A binder for this barstar (barnase inhibitor) domain-containing protein from Actinomycetes faces a site of mixed chemistry. An exposed β-strand edge offers backbone hydrogen bonds, but the side chains around it range from leucine, valine and phenylalanine to arginine and aspartate. The problem is to cover the nonpolar surface without depriving the polar groups of partners. All structures and binding changes described here are the predictions of a computational model, and none is an experimental observation.

Target sequence: MSSRWNGSTDRVVVCSRSALVELAAVLPAAGRFVVARLDGTRMTDADHAFYEFSDALFFPGYFGWNWDALSDCLRDLHWLPTDGYLIVVENAPRMLSSSAEDRRTLFRILAQAVHHWASPFGQPEFAVLLLCDRDDEAALLRQEIARADDGTPHRDGFADRRP

Starting binder, a 65-residue minibinder: MIEVEIKGMKVKLEEVDKKGKKGYIAKLIDEDGKAFEILVTGKSSSPEEVLELLEIIFKFSKEKN

Predicted starting complex, target first:
């Protein structure tokens, strides 16, 4: 059993080509949107990943070309005012394949950006779609992302509070 | 300037130059007259590739039948 539907607005969404039909409503109703197309095969290392995002999302001249700067820009985007952003990474399993640490860092930043924008009022929609060729690739990538996202501090305010 | 119909939506696609980079503006009007304007950026692409991506993104409404 999978409960993937309600998690898509709070998470990085992973799809294979055959499962794209199940990717409902990543775009809001009527409005203005940006769809940024990135190529995972071009993200051979951190600098190339920074370039892909900067190029597709028109990052300003103050972009610092590091992971913290990428995170800041993805949570800002004021230079692209719109009703929603959709970042599509094609060939997603190929991104940063030469550095497991950088790959985990990128997954964490993307998950944090999606979570940041998930606030319900007065904010544009924000989604990241990671495209894979096959279902088994997508399943493995989802597991990687879940591990990176699960690395957050303990949720001491959740169901684990002391009696 | 490409005009096509995709799944009941009229799509008008124009190539644009945004900060020296090639992109596309897609204007879509559904059967109820609701308007969408989508700036497609990044990865160099043909208008055919952009239209394919837009069809994928809007495929959701087709599943309800």
């Amino acid at each position: 059993m999978s409960s993937r539907w309600n998690g898509s607005t709070d998470r990085v969404v992973v799809c294979s080509r055959s499962a794209l039909v199940e990717l409902a409503a990543v775009l809001p109703a009527a409005g203005r949107f940006v769809v940024a197309r990135l190529d995972g095969t071009r993200m051979t290392d951190a600098d190339h990943a920074f370039y892909e995002f900067s190029d597709a999302l028109f990052f300003p001249g103050y972009f610092g070309w590091n992971w913290d700067a990428l995170s800041d820009c993805l949570r800002d985007l004021h230079w692209l005012p719109t009703d929603g952003y959709l970042i599509v990474v094609e060939n997603a399993p190929r991104m940063l394949s030469s550095s497991a640490e950088d790959r985990r860092t990128l997954f964490r930043i993307l998950a944090q950006a999606v979570h940041h924008w998930a606030s319900p009022f007065g904010q544009p929609e924000f989604a990241v779609l990671l495209l894979c060729d096959r279902d088994d690739e997508a399943a493995l990538l989802r597991q990687e992302i879940a591990r990176a996202d699960d690395g957050t501090p303990h949720r001491d305010g959740f169901a684990d509070r002391r009696p | 300037m490409i005009e096509v119909e995709i799944k009941g939506m009229k799509v008008k696609l124009e190539e644009v130059d945004k900060k020296g980079k090639k992109g596309y503006i897609a204007k879509l009007i559904d059967e109820d007259g609701k308007a969408f304007e989508i700036l497609v950026t990044g990865k160099s692409s043909s208008p055919e590739e952009v239209l394919e991506l837009l069809e994928i993104i809007f495929k959701f409404s087709k599943e309800k039948n």

The binder's fourth strand pairs with the target's backbone from G31 to R37. On one side, the binder's helix lies against a nonpolar patch that includes target L20, L27, V35 and L86. On the other, binder lysines reach target D55 and F58. Each design mutates the parent sequence, meaning the best binder so far, and is compared with it. Mutations always refer to the binder.

## Design 1: K18H, F36V, E37A, F60L

In the parent, K18 rests on target F58, F36 on target A29, A30 and F33, and F60 on target A24, while E37 pairs with the target's backbone. The combination is predicted to be deleterious. H18 and A37 preserve the old contacts and L60 spreads along target L20 to A24, but V36 retains only target F33. The lost coverage at position 36 may outweigh the gain at 60.

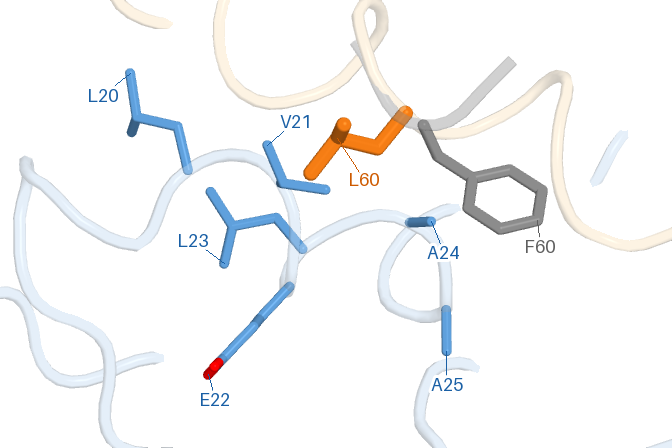
F60L beside target L20 to A25, with the old side chain in gray, the new one in orange and target residues in blue. The close-ups each come from a single predicted structure, whose polar contacts are dashed; the text counts only contacts that most of the models share.

## Design 2: K21F, I56V, I57Y

Binder K21 forms a salt bridge with target D55, I56 touches target L20, and I57 lies against target L27, V35 and L86. With all three replaced, the modelled interaction gets weaker. F21 moves onto target F58, which binder K18 leaves. V56 shifts to target V21, and Y57 exchanges target V35 for A24. The missing salt bridge is one plausible cause.

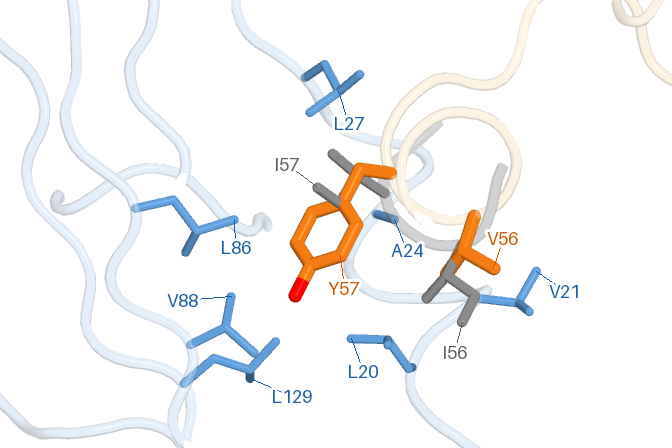
I57Y and I56V with target L20, V21, A24, L27 and L86.

## Design 3: L39V, G42R, F58S

Binder L39 pairs with the backbone of target F33 and V35 and leans on V34. G42 grazes target R37, D55 and A56, and the binder's own F58 has no consistent contact. These mutations are predicted to be strongly deleterious, and no reliable complex emerges. Arginine may crowd the space glycine occupied, or serine may undermine the binder's core, but there are no contacts to decide the matter.

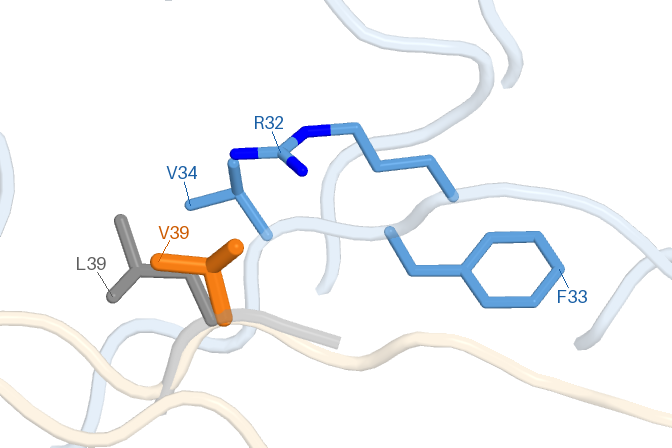
L39V near target R32, F33 and V34.

## Design 4: F36M, E37D, L53K

Binder F36 covers target A29, A30 and F33, E37 belongs to the strand pairing, and L53 lies along target R37. The modelled interaction becomes much weaker. M36 loses target A30, while D37 stays paired and touches target R32. K53 gains a salt bridge to target E90 but brings its positive charge close to target R37. That repulsion, and aspartate's poor suitability for strands, could both contribute.

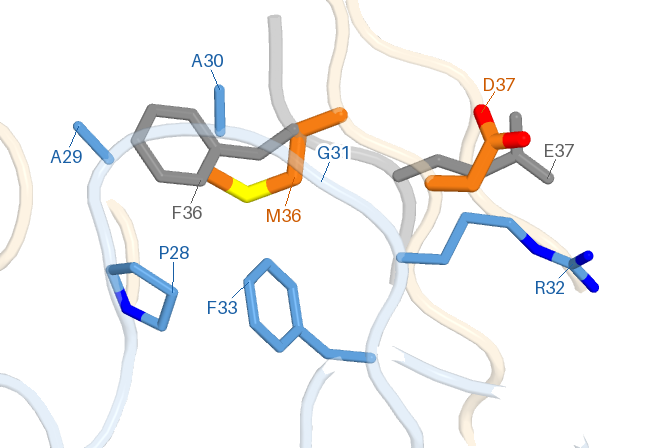
F36M and E37D alongside target P28 to F33.

## Design 5: V40F

This mutation enlarges a strand residue that touches target R37. It is predicted to be neutral. F40 contacts target V35 instead, and binder L53 picks up target V88. There appears to be room for a ring, although here it largely trades one contact for another.

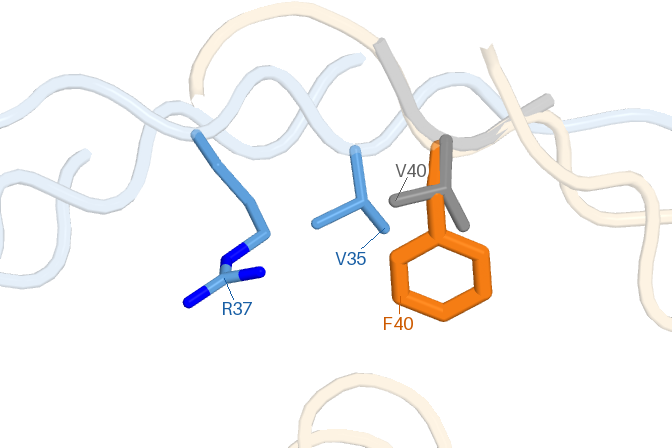
V40F with target V35 and R37.

## Design 6: I38F, I56F, F60Y

In the parent, I38 sits on target F33 and V35, I56 on target L20, and F60 on target A24. The modelled interaction is essentially unchanged. F38 keeps the same partners, F56 adds target L23 and L131, and Y60 moves to target V21 and L23. Binder E37 also meets target R32. The nonpolar face seems to accept aromatic bulk, but the contacts do not explain why wider coverage brings no gain.

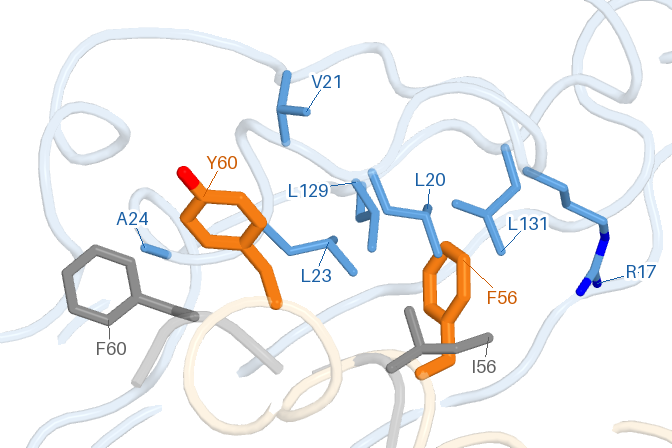
F60Y and I56F with target L20, V21, L23, A24 and L131.

## Design 7: K21N, E37Q, T41V, I57L

Binder K21 bridges to target D55, and I57 touches target L27, V35 and L86. E37 and T41 both pair with the target strand, and T41 also hydrogen-bonds to the backbone of target A56. The predicted effect is deleterious. Q37 and V41 stay paired, but valine, lacking a hydroxyl, loses the A56 bond despite touching target A36 and F58. N21 hardly reaches target D55, and L57 keeps only target L86. The two lost polar interactions are likely contributors.

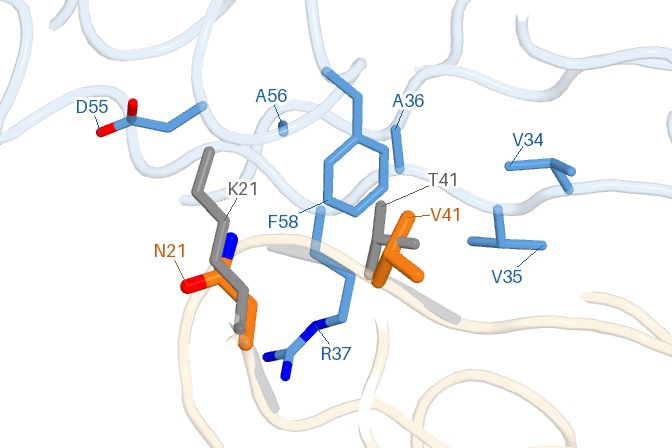
T41V and K21N with target A36, D55, A56 and F58.

## Design 8: E37D, L39N, G42L, K59E

Binder E37 and L39 pair with target G31, F33 and V35, G42 sits at the fringe of target R37, D55 and A56, and K59 has no regular partner. The set is predicted to be severely deleterious, leaving the binder without a dependable placement. Aspartate and asparagine both favor strands poorly and may loosen the paired edge, though leucine at 42 could also interfere.

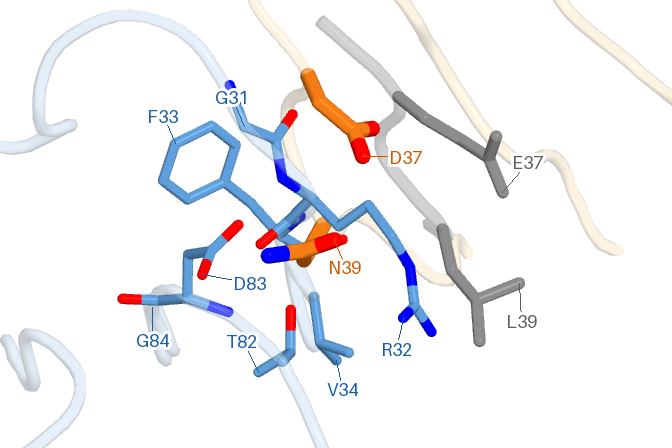
L39N and E37D near target G31 to V34, with the variant laid onto the earlier design's pose.

## Design 9: L39D, G42L, L53M, I56E

The parent's L39 rests on target V34, L53 on target R37 and I56 on target L20, while G42 makes only glancing contact. The modelled interaction gets far weaker, and the complex cannot be placed with confidence. Carboxylates would be costly to bury against valine and leucine. However, designs 3, 8 and 9 all replace L39 and enlarge G42, so the effects of those positions cannot be separated.

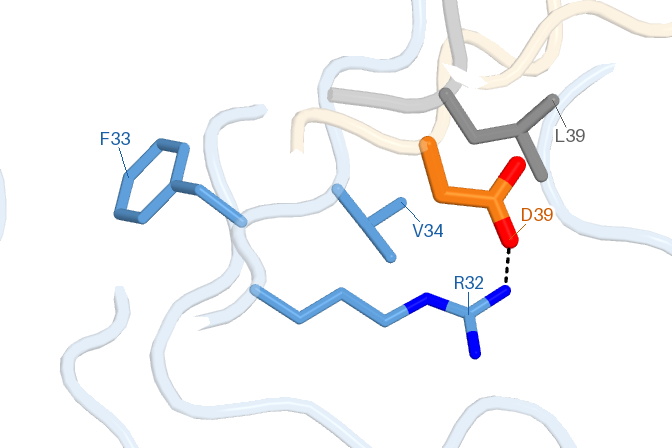
L39D beside target R32, F33 and V34.

## Design 10: K43T, I56V, I57V, F60Y

Binder K43 bonds to the backbone of target R37 and, though close to that like charge, bridges to target E90. I56, I57 and F60 cover target L20, A24, L27, V35 and L86. Together these mutations are predicted to be deleterious. T43 keeps only the backbone bond, V56 scarcely touches target V21, and V57 loses target V35. Y60 on target E22 and A24, and binder K34 on target A29, apparently cannot compensate for the thinner packing and lost salt bridge.

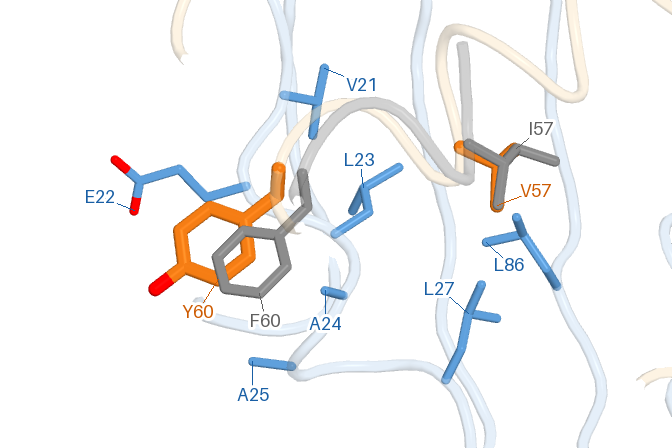
F60Y and I57V with target E22, A24, L27 and L86.

## Design 11: K19E, K21L, G42A, S45T

Binder K19 lies on target F58, K21 bridges to target D55, G42 brushes target R37, and S45 hydrogen-bonds to that arginine. The modelled interaction weakens. E19 has no lasting contact, L21 settles on target F58 as binder K18 leaves it, and A42 and T45 only graze target R37. Binder K43 now touches target D55, but removing positive charge near this aspartate probably carries a cost.

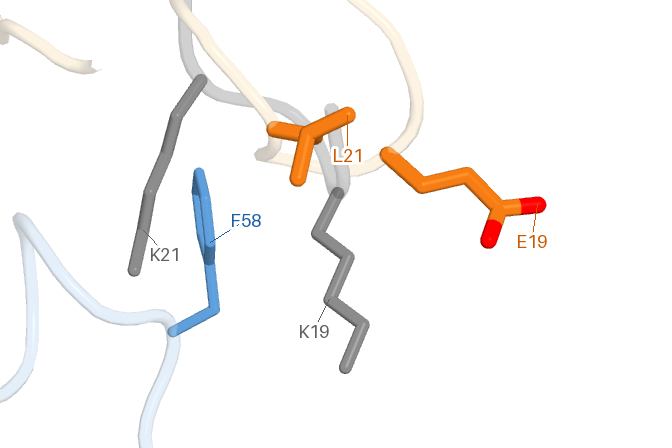
K21L and K19E by target F58, with the old binder laid onto the new pose.

## Design 12: K18F

Binder K18, in the second strand, lies against target F58. Replacing it with phenylalanine is predicted to be beneficial, and this design becomes the parent sequence. F18 keeps target F58 and extends to L80, while binder L53 gains target V88. The lysine formed no salt bridge, so a ring can presumably cover more nonpolar surface at little electrostatic cost.

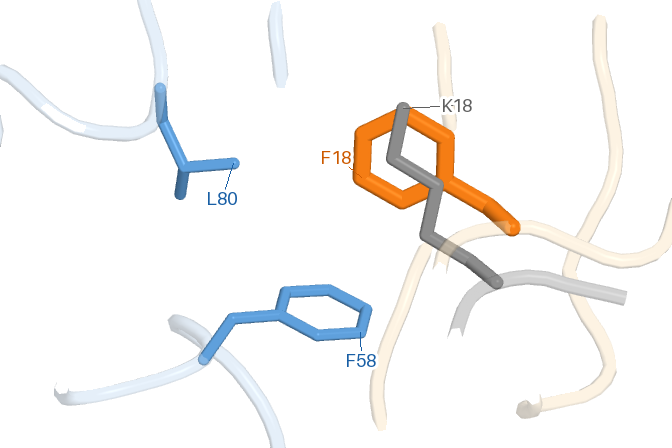
K18F with target F58 and L80.

## Design 13: K19F, K21H, K59N

In the new parent, K19 touches target F58 and K59 touches target E22. K21 binds target D55 through both a salt bridge and a hydrogen bond to its backbone. These mutations make the modelled interaction weaker. F19 stays on target F58, N59 just brushes target V21, and H21 hydrogen-bonds to target D55 without a salt bridge. A mostly uncharged histidine is probably an incomplete substitute for lysine.

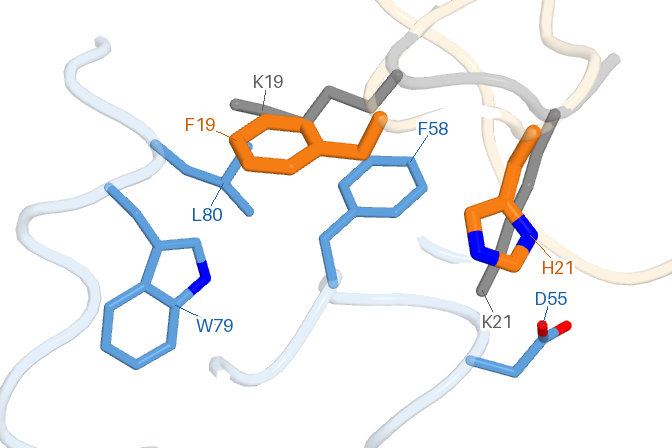
K21H and K19F with target D55, F58, W79 and L80.

## Design 14: L13I, F36W, K43N, K59G

Binder L13 makes no consistent contact, F36 now lies on target L27 and F33, and K59 touches target E22. K43 bridges to target D39 while bonding to R37, close to its positive charge. The modelled interaction gets stronger, and all four mutations pass into the parent sequence. W36 covers target A29, A30 and F33 and hydrogen-bonds to the backbone of P28 and A29. I13 remains uninvolved, and N43 and G59 only skim the target. Tryptophan's broad ring and NH donor offer a likely explanation, perhaps helped by relief of repulsion at 43, but no mutation is tested alone.

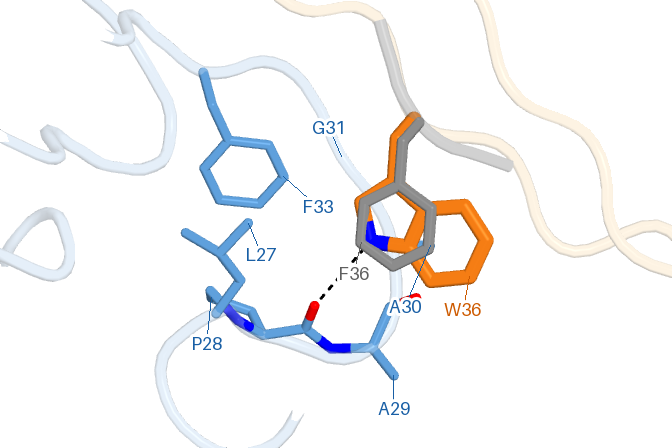
F36W with target P28, A29, A30 and F33.

## Design 15: K21M, E49D, I57K

Binder K21 and E49 form salt bridges with target D55 and R37 respectively, and I57 contacts target L27, V35 and L86. The prediction is strongly deleterious. D49 preserves its bridge, M21 cannot, and K57 keeps only target L27. The binder shifts, gaining contacts to target A24 and A30, but W36 loses its bond to target A29 and I38 leaves target V35. A charge at 57 probably resists burial in the nonpolar patch.

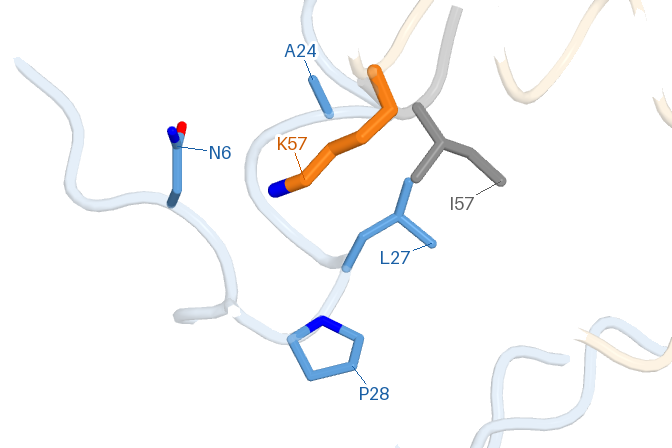
I57K near target A24, L27 and P28, with the old binder laid onto the new pose.

## Design 16: K21R, E49N, I57T

The same positions change, again starting from salt bridges to target D55 and R37 and packing against target L27, V35 and L86. This combination is predicted to be neutral. R21 reproduces the lysine's interactions, N49 hydrogen-bonds to target R37, and T57 lies against target L86, V88 and L129. Arginine conserves the charge, and a small, uncharged threonine appears tolerable in the patch despite its hydroxyl.

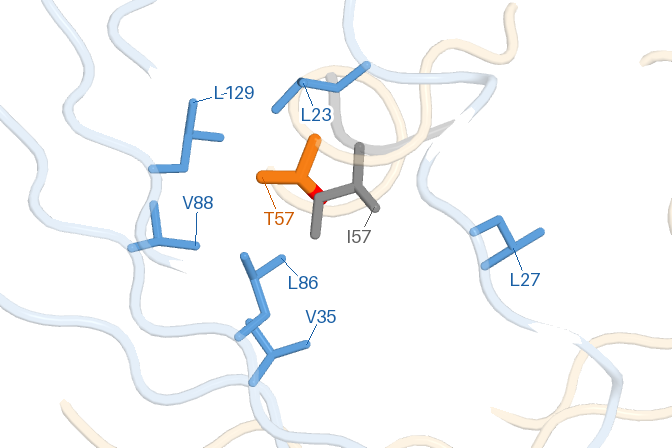
I57T with target L27, V35, L86, V88 and L129.

## Design 17: S45I, I56E, I57R, F60L

In the parent, S45 only grazes target R37 and F60 has no stable contact, while I56 and I57 cover target L20, L27, V35 and L86. The modelled interaction weakens greatly. I45 meets target R37, L60 stays uninvolved, and E56 remains on target L20. R57 gives up target V35 and L86, touching A24 and bonding to the backbone of L27. The binder shifts much as in design 15, suggesting again that this patch rejects charge.

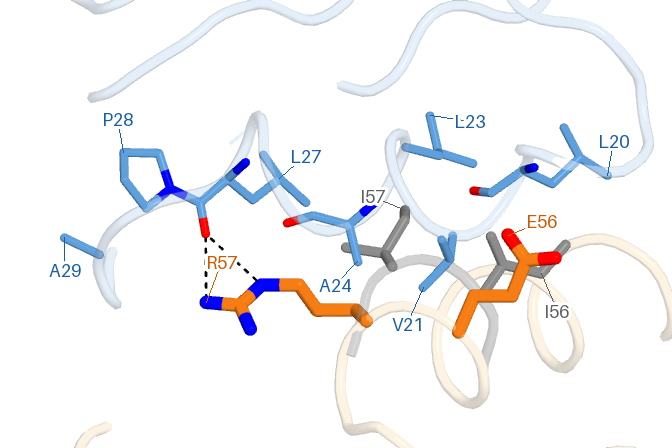
I57R and I56E with target L20, A24 and L27, the old binder laid onto the new pose.

## Design 18: V40F, S44I, E63S

Binder V40 touches target R37, whereas S44 and E63 have no persistent contacts. The mutations are predicted to be beneficial and are carried forward. F40 moves to target V35, I44 lies against target R37, and S63 stays clear. Since V40F alone is neutral in an earlier parent, the gain may come from I44 covering the arginine's aliphatic stem as F40 leaves it, although this is not isolated.

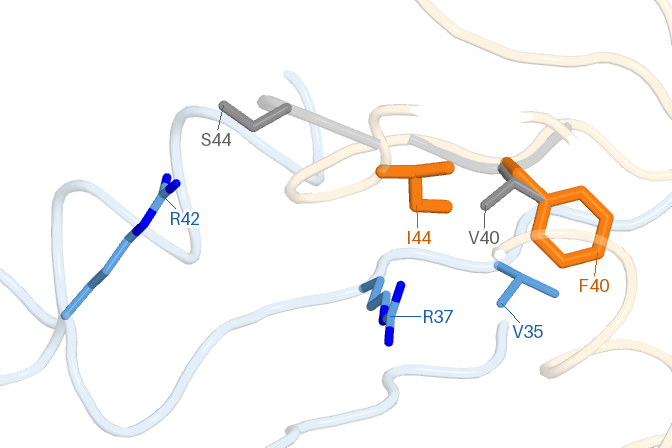
V40F and S44I with target V35, R37 and R42.

## What the target asks of a binder

Design 18 is the best overall, with a confidently modelled interface and a predicted interaction much stronger than at the start. It carries L13I, K18F, F36W, V40F, K43N, S44I, K59G and E63S.

Final binder: MIEVEIKGMKVKIEEVDFKGKKGYIAKLIDEDGKAWEILFTGNISSPEEVLELLEIIFGFSKSKN

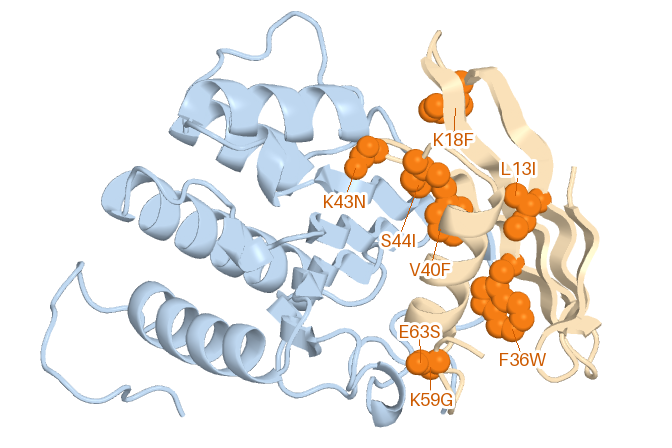
The whole final complex, with the target in pale blue, the binder in pale orange and side chains that differ from the start as orange spheres.

The predictions favor an intact strand pairing between binder positions 35 to 43 and target G31 to R37. Along it, they prefer tryptophan at 36, glutamate at 37, nonpolar side chains at 38 to 40, and threonine at 41, whose hydroxyl can reach the backbone of target A56. Beside target F58 and L80, they favor phenylalanine at binder position 18, the only mutation predicted to be beneficial in isolation. Target D55 is best met by lysine or arginine at 21. Target R37 suits nonpolar packing from binder positions 44 and 53, with an acid or hydrogen-bonding amide at 49.

On the binder's helix, the predictions favor isoleucine at 56 and 57, with phenylalanine at 56 and threonine at 57 tolerated in combination. They argue against charge at either position, lysine at 53, loss of the positive charge at 21, aspartate or asparagine at 37 or 39, and replacing L39 while enlarging G42, although each of these cautions rests on designs with several mutations.